The target is a DUF4180 domain-containing protein.

Target sequence: MKIILIIGMNTHTIDYTNPELPKGITAEMIEQGTKATVNKLSSIGFQAELFLIDAGTVAPGNLEQLVRRVNYDGIVVGNGIRGVASNFILFEQIINIIHENAPKSKIIFNTLPNNTDEAVKRWL

Starting nanobody (VHH) binder, numbered sequentially along the chain: EVQLVESGGGVVQPGGSLRLSCAASGFTFSKEYMYWYRQAAGIERELIASIYSSGSTDYVDSVKGRFTISRDNSENTMYLQMNSLRAEDTGLYYCAALVSTPESPYLIRFKGYWGQGTLVTVSS

A model of the two together, with the target as the first chain:
Amino acid sequence: MKIILIIGMNTHTIDYTNPELPKGITAEMIEQGTKATVNKLSSIGFQAELFLIDAGTVAPGNLEQLVRRVNYDGIVVGNGIRGVASNFILFEQIINIIHENAPKSKIIFNTLPNNTDEAVKRWL
Amino acid sequence: EVQLVESGGGVVQPGGSLRLSCAASGFTFSKEYMYWYRQAAGIERELIASIYSSGSTDYVDSVKGRFTISRDNSENTMYLQMNSLRAEDTGLYYCAALVSTPESPYLIRFKGYWGQGTLVTVSS
């Protein structure tokens, strides 16, 4: 059984007035999308865990500790991080944490909210 | 222990109706997302309907307008009302739950659970 880590923002800490976010996005929409993604992954034989980063975090040391302890087959970095310009430094930190501490894990990006299963299948 | 038990399957003529039930136990039903899948012979399981903890629903195009997913949180039971049944609706229908478990404030583990399935046959 292969295991996927999904890295996303803690929806309860996001500033939804941020113009860099898609118009009309809500915490519930993000949560529904994440659970739909995990459900699709489960249906094709992957287990998933969700790692939540609070808004304003620059260096997520708890992510470093996690990926040292658990050998994930793939790590998906959510668009709420990589696609939001104000999160650029956080995204850079996440990539380097993975590079240094989980070099055997595939780093995976979905291109649409609903195609993470296709993105995972490209590598795993 | 999580248990999902489907019932209500049977043989019905084209154009007919059936109501499936899924009795759930072993988790907080009202907080979790619930799903109906179906599996025709020789084909992978297909997600056909979802119901979220909010009560919001989603359907695949092939069942929209004909099937209705619902839940009764006081009875820990999910339903699928199937109307205008067609031969291609024949298959084994599975109840599924995606149960979330917070492992820490920042890490959520997901585990999928499945019922045994209930057979729906649409034939003259």
């Amino acid at each position: 059984m292969k295991i996927i880590l999904i890295i996303g923002m803690n929806t309860h800490t996001i500033d939804y007035t941020n113009p860099e976010l898609p118009k009309g996005i809500t915490a519930e929409m993000i949560e529904q999308g994440t659970k739909a993604t995990v459900n699709k992954l489960s249906s094709i034989g992957f287990q998933a865990e969700l790692f939540l980063i609070d808004a304003g975090t620059v260096a997520p040391g708890n992510l470093e500790q996690l990926v040292r302890r658990v050998n994930y087959d793939g790590i998906v970095v959510g668009n709420g991080i990589r696609g939001v310009a104000s999160n650029f430094i956080l995204f850079e930190q996440i990539i380097n944490i993975i590079h240094e501490n989980a070099p055997k894990s595939k780093i995976i990006f979905n291109t649409l909210p609903n195609n993470t299963d296709e993105a995972v299948k490209r590598w795993l | 222990e999580v248990q999902l038990v489907e019932s209500g399957g049977g043989v019905v003529q084209p154009g007919g109706s059936l109501r499936l039930s899924c009795a759930a136990s072993g988790f907080t039903f009202s907080k979790e997302y619930m799903y109906w899948y179906r599996q025709a012979a020789g084909i992978e399981r297909e997600l056909i309907a979802s119901i979220y903890s909010s009560g919001s629903t989603d359907y695949v195009d092939s069942v929209k307008g004909r099937f209705t997913i619902s839940r009764d949180n006081s009875e820990n039971t999910m339903y699928l009302q199937m109307n205008s049944l067609r031969a291609e609706d024949t298959g084994l229908y599975y109840c599924a739950a995606l149960v979330s478990t917070p492992e820490s404030p920042y890490l959520i583990r997901f585990k999928g659970y499945w019922g045994q399935g209930t057979l729906v046959t649409v034939s003259s």

All structures and binding outcomes described here are computed predictions, not experimental measurements.

## Mutant 1: F110A

F110A, in the binder's CDR3, ranks worse than the starting design. The phenylalanine lies against target K35, V38 and L50 and shares a backbone hydrogen bond with target A48. The alanine mutant cannot be placed reliably on the target, so lost nonpolar packing is only a likely explanation. The start remains the running best.

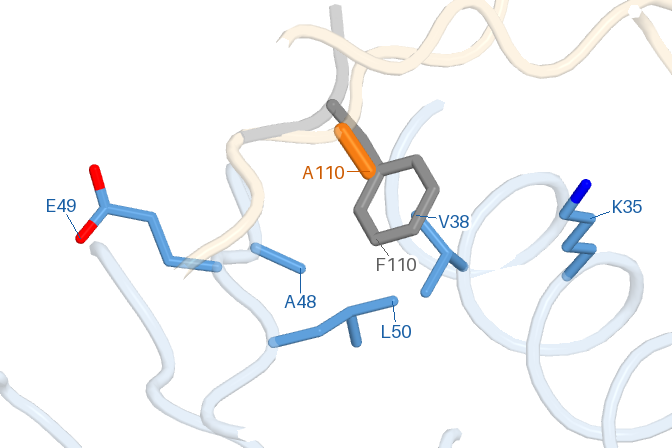
F110A beside target K35, V38 and L50, with the old side chain gray, the new one orange and target residues blue. These views use one predicted model apiece and draw its polar contacts as dashes; some don't hold up in repeat predictions, and the text doesn't count them.

## Mutant 2: Y35I

Y35I, in CDR1, scores above the start and becomes the running best. Both side chains touch target N39. Binder Y33 gains contact with target A36 and binder Y106 with target N62, while binder L107 leaves target F51 and binder F110 loses its backbone bond to target A48. The smaller residue may let its neighbours settle differently.

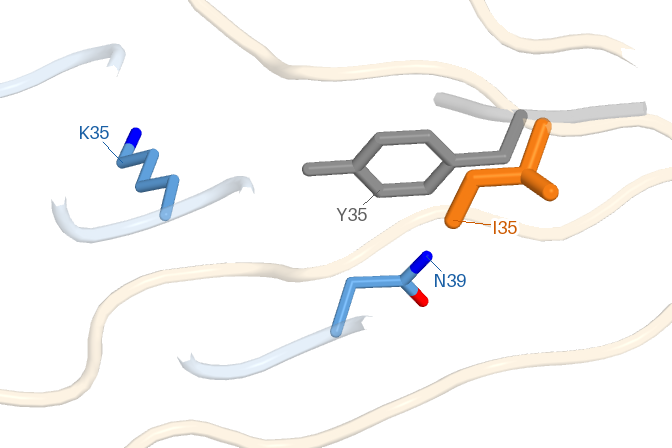
Y35I with target K35 and N39.

## Mutant 3: S100Y

Predicted affinity is far lower with the CDR3 substitution S100Y. The serine hydrogen-bonds to target K35, whereas tyrosine only rests against it. A small polar group appears to suit this lysine better than a bulky ring does.

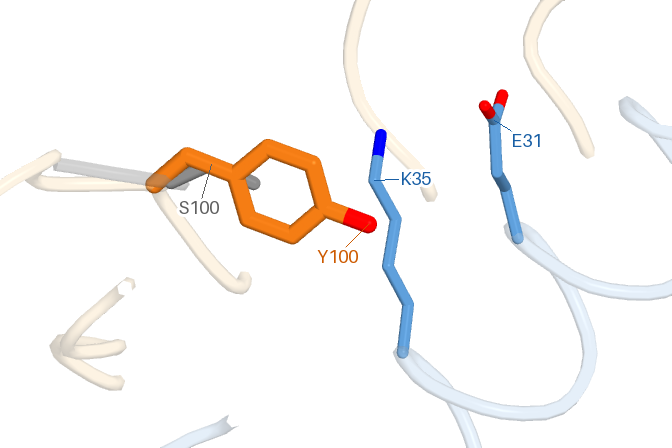
S100Y near target E31 and K35.

## Mutant 4: F110M

F110M ranks about level with the running best and is not kept. Methionine preserves the packing against target V38 and L50, and the backbone bond to target A48 returns. Together with the alanine result, this suggests that the site needs hydrophobic bulk but not necessarily a ring.

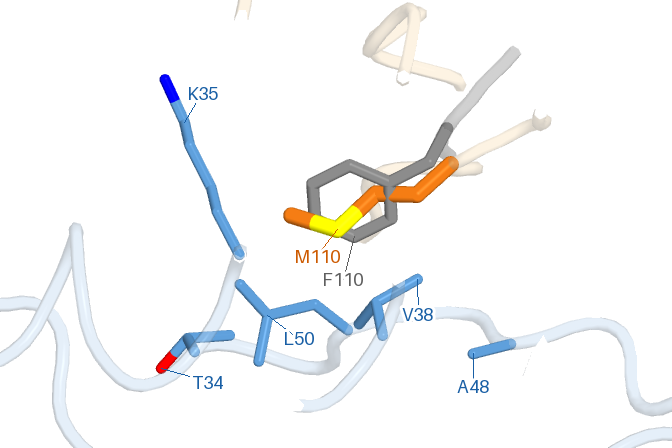
F110M with target V38, A48 and L50.

## Mutant 5: Y33W

Y33W, in CDR1, scores below the running best. Tyrosine covers K35, A36 and N39 on a target helix, and tryptophan loses the A36 contact. The hydrogen bond from binder framework residue Y37 to target N39 also disappears. The larger ring may fit this helix face less well.

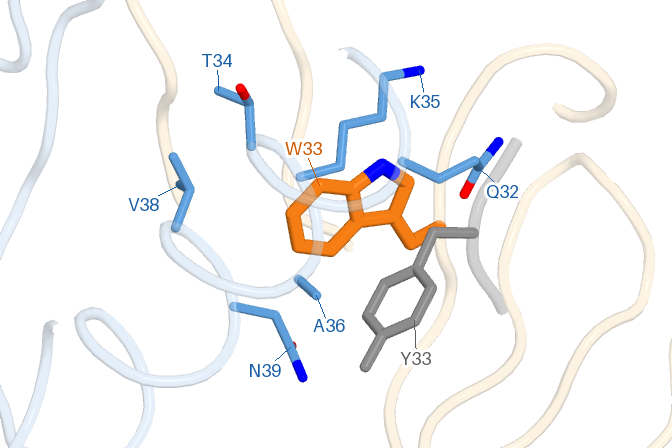
Y33W beside target K35, A36 and N39.

## Mutant 6: Y33D

With Y33D, predicted affinity is essentially unchanged, and tyrosine stays. Aspartate gives up target A36 and N39 but forms a salt bridge with target K35. Meanwhile, binder E32 loses its own bridge to that lysine, and binder Y37 its bond to target N39. One charge pair seems to replace another without net benefit.

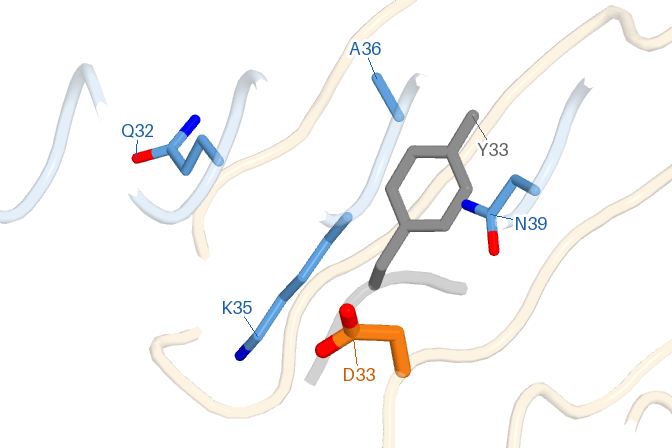
Y33D with target Q32, K35, A36 and N39.

## Mutant 7: I35Y+Y106N

I35Y+Y106N ranks lower than the running best. Binder position 35 still touches target N39. In CDR3, asparagine retains the contact with target F51 and the backbone pairing with target L52, adds a hydrogen bond to that backbone, and replaces packing against target N62 with a hydrogen bond. Binder I108 loses contact with target L52. Reversing Y35I may explain some or all of the decline, so the effect of Y106N is unresolved.

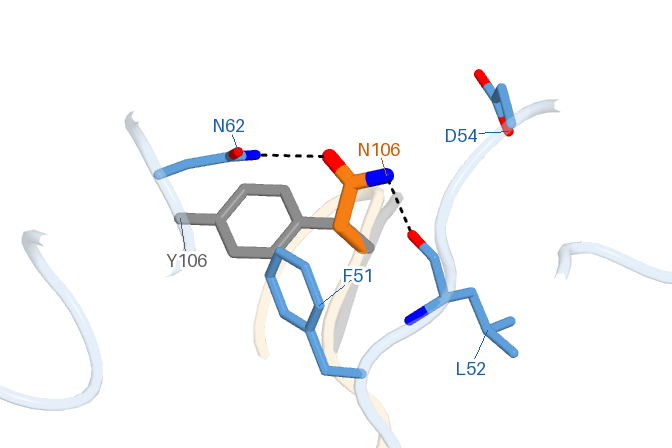
Y106N with target F51, L52 and N62.

## Mutant 8: S53N

The CDR2 substitution S53N scores about the same as the running best and is not carried forward. Serine and asparagine each hydrogen-bond to target Q32, so either polar side chain seems adequate.

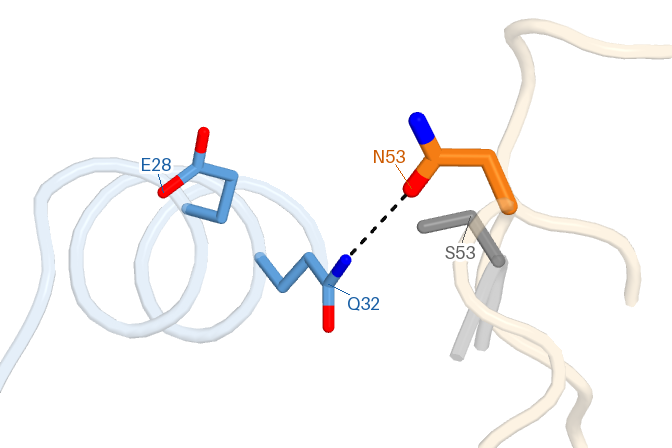
S53N near target E28 and Q32.

## Mutant 9: Y52S+S100Y

Y52S+S100Y ranks far worse. In the running best, binder Y52 in CDR2 lies against target Q32 and A36, and binder S100 hydrogen-bonds to target K35. The mutant's binding geometry is too uncertain to interpret. Because S100Y alone carries a large penalty, the cost of removing the Y52 ring cannot be judged.

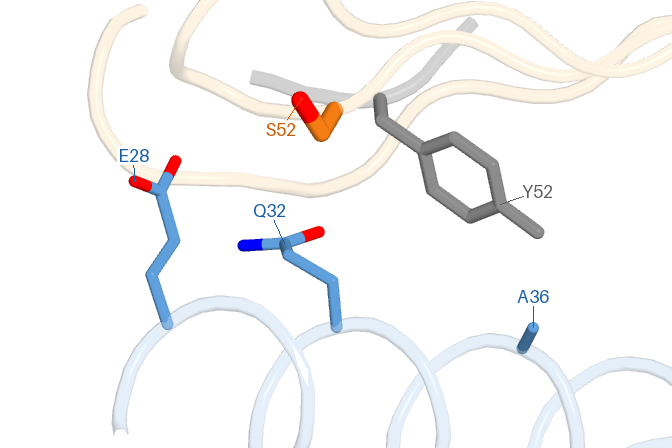
Y52S with target E28, Q32 and A36.

## Mutant 10: Y33N

Predicted affinity is lower with Y33N. Tyrosine's packing against target K35, A36 and N39 gives way to glancing contact with target Q32 and K35. New contacts from binder S54 to target E28 and binder W114 to target S43 do not make up the difference. Unlike the similarly sized aspartate, asparagine cannot offset lost packing with a salt bridge, which may explain why it fares worse.

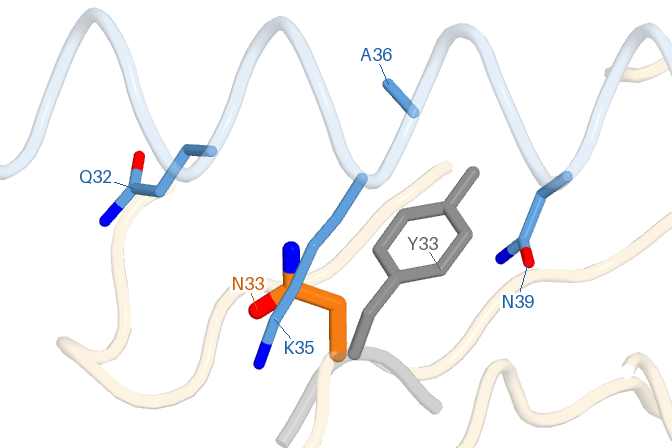
Y33N beside target Q32, K35, A36 and N39.

## Mutant 11: L107Y

L107Y, in CDR3, scores far below the running best. Leucine makes a hydrophobic contact with L66 on a target helix. No dependable model of the mutant complex emerges, but a longer, rigid side chain with a polar tip may be hard to accommodate here.

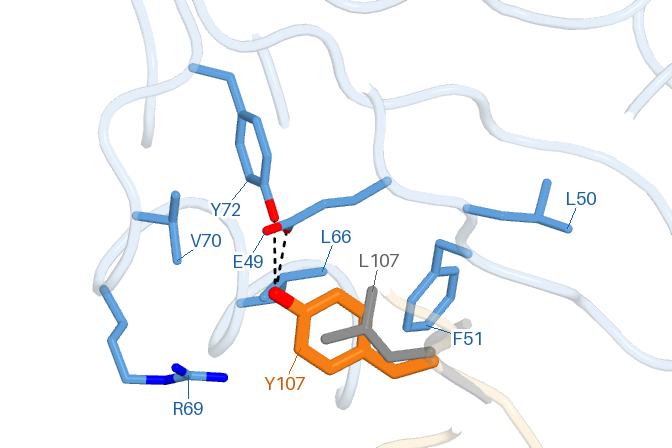
L107Y among target F51, L66, R69 and Y72.

## Mutant 12: L107W

L107W also ranks far lower. Its placement on the target is uncertain, leaving it unknown what replaces the leucine's contact with target L66. The two aromatic substitutions together suggest a limit on size or shape that hydrophobicity alone cannot overcome.

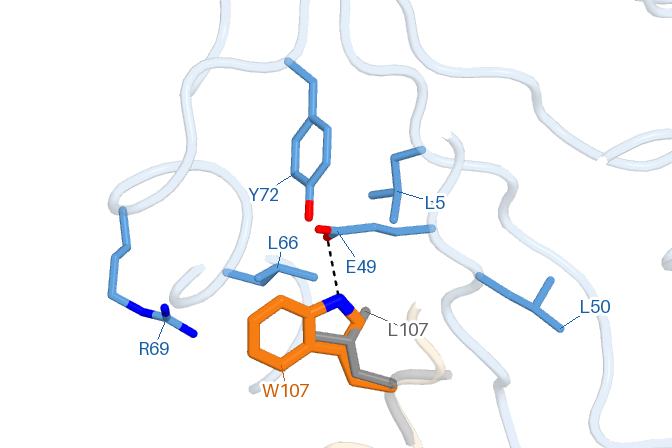
L107W among target L5, L66, R69 and Y72.

## Mutant 13: G112L

Predicted affinity is far higher with G112L in CDR3, which joins Y35I in the running best. Glycine has no persistent contact with the target, whereas leucine reaches S42 and S43 on the target helix. Binder S54 also gains hydrogen bonds to target E28 and Q32. The leucine probably helps by covering unused surface, where the small serines leave room for it.

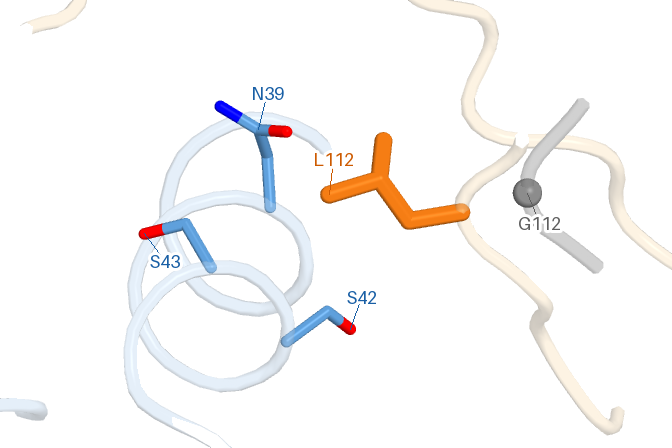
G112L with target N39, S42 and S43.

## Mutant 14: E32Q+I108N

E32Q+I108N scores far below the new running best. Binder E32 in CDR1 forms a salt bridge with target K35, while binder I108 in CDR3 touches target L50 and L52 and pairs with the L50 backbone. The mutant yields no trustworthy bound structure. Removing the charge, placing an amide against the leucines, or both could be responsible.

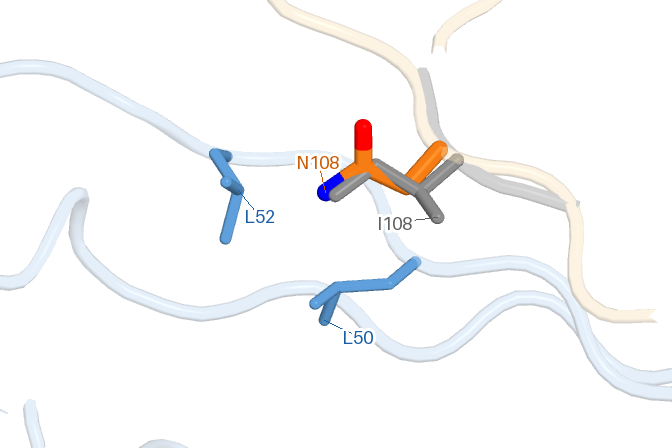
I108N beside target L50 and L52.

## Mutant 15: Y33S

Y33S ranks far worse than the running best. Serine only grazes target K35 and N39 and loses the tyrosine's contact with target A36, which binder Y52 picks up. Hydrogen bonds from binder Y37 to target N39 and binder S54 to target E28 disappear, as does the contact of binder L98 with target K35. With isoleucine at binder position 35, serine may leave too little bulk against the helix.

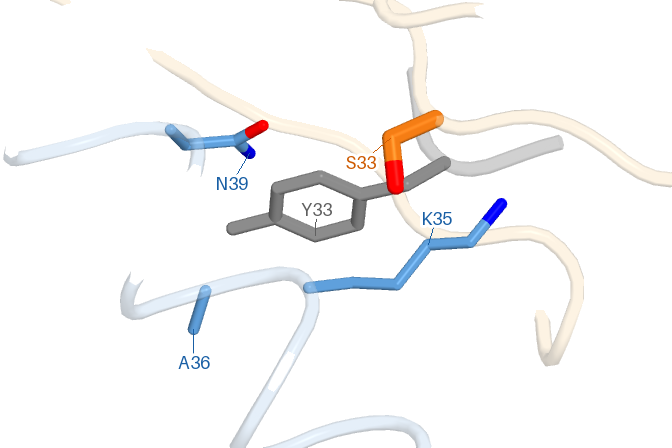
Y33S with target K35, A36 and N39.

## Mutant 16: Y33S+I35Y

Y33S+I35Y ranks higher and becomes the running best. Binder S33 makes only marginal contact with target K35, and binder Y35 touches target N39 as isoleucine does. Binder Y52 now reaches target K35, and binder S56 hydrogen-bonds to target Q32.

This mutant differs from the previous one only by I35Y, so the effect of serine depends on its neighbour. One tyrosine across binder positions 33 and 35 may provide enough bulk, whereas two may crowd each other, although the contacts do not establish this.

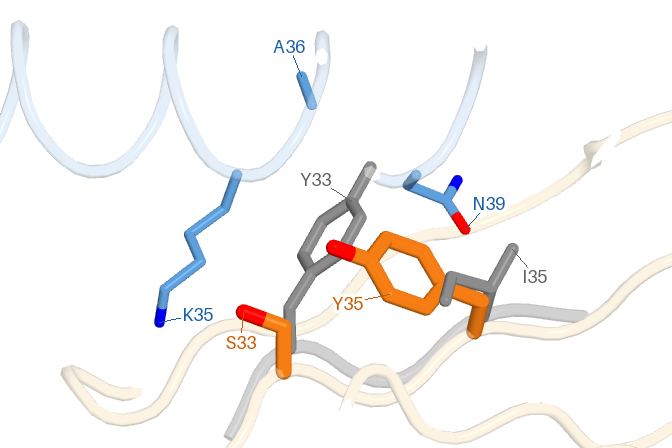
Y33S+I35Y with target K35, A36 and N39.

## Mutant 17: S33K+F110Y

S33K+F110Y scores far below the running best and is not kept. Binder K33 finds no lasting partner. Binder Y110 retains target V38 and the backbone bond to target A48 but loses target K35 and L50. CDR2 also loses its contact with target K35 and hydrogen bonds to target Q32. Repulsion between the lysines and a hydroxyl in a nonpolar site are both plausible causes, but neither substitution is tested alone.

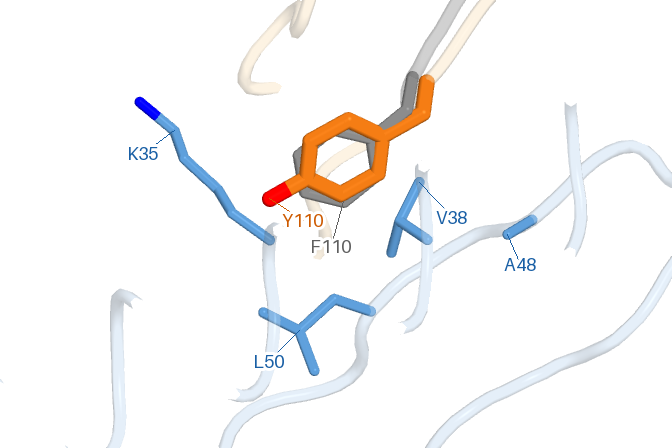
F110Y beside target K35, V38, A48 and L50.

## Final design

The best design overall is mutant 16, which ranks far better than the start. Because binder position 35 has returned to tyrosine, its net change is Y33S+G112L. Its interface is predicted with confidence.

Final sequence: EVQLVESGGGVVQPGGSLRLSCAASGFTFSKESMYWYRQAAGIERELIASIYSSGSTDYVDSVKGRFTISRDNSENTMYLQMNSLRAEDTGLYYCAALVSTPESPYLIRFKLYWGQGTLVTVSS

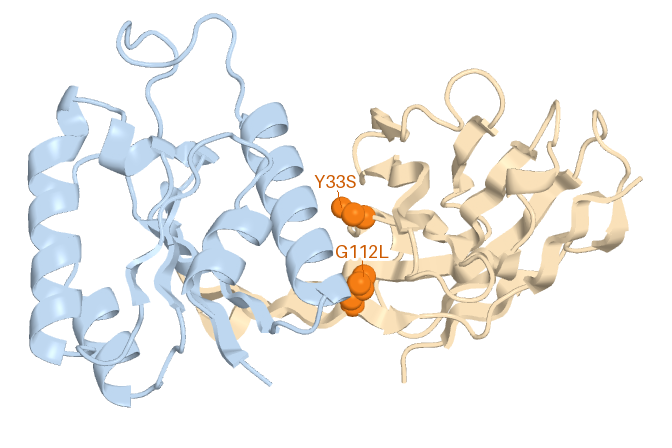
The final complex, with the target pale blue, the binder pale orange and the Y33S and G112L side chains as orange spheres.

## What the target wants from a binder

The predictions favor a CDR3 that pairs its backbone with the target strand at A48, L50 and L52, through binder F110, I108 and Y106, while binder R109 forms a salt bridge with target E49. They favor leucine at binder position 107 against target L66, phenylalanine or methionine at binder 110 against target V38 and L50, and leucine over glycine at binder 112 against target S42 and S43.

Along the target helix, binder positions 33 and 35 are best chosen together, with S33 and Y35 the preferred pair. Binder Y35, Y37 and L98 meet target N39, and small polar CDR2 residues hydrogen-bond to target E28 and Q32.

In the binder, the predictions disfavor large aromatics at 107, tyrosine at 100, alanine at 110, and tryptophan, asparagine or serine at 33 alongside I35. E32Q+I108N and S33K+F110Y are also strongly disfavored, though only as pairs.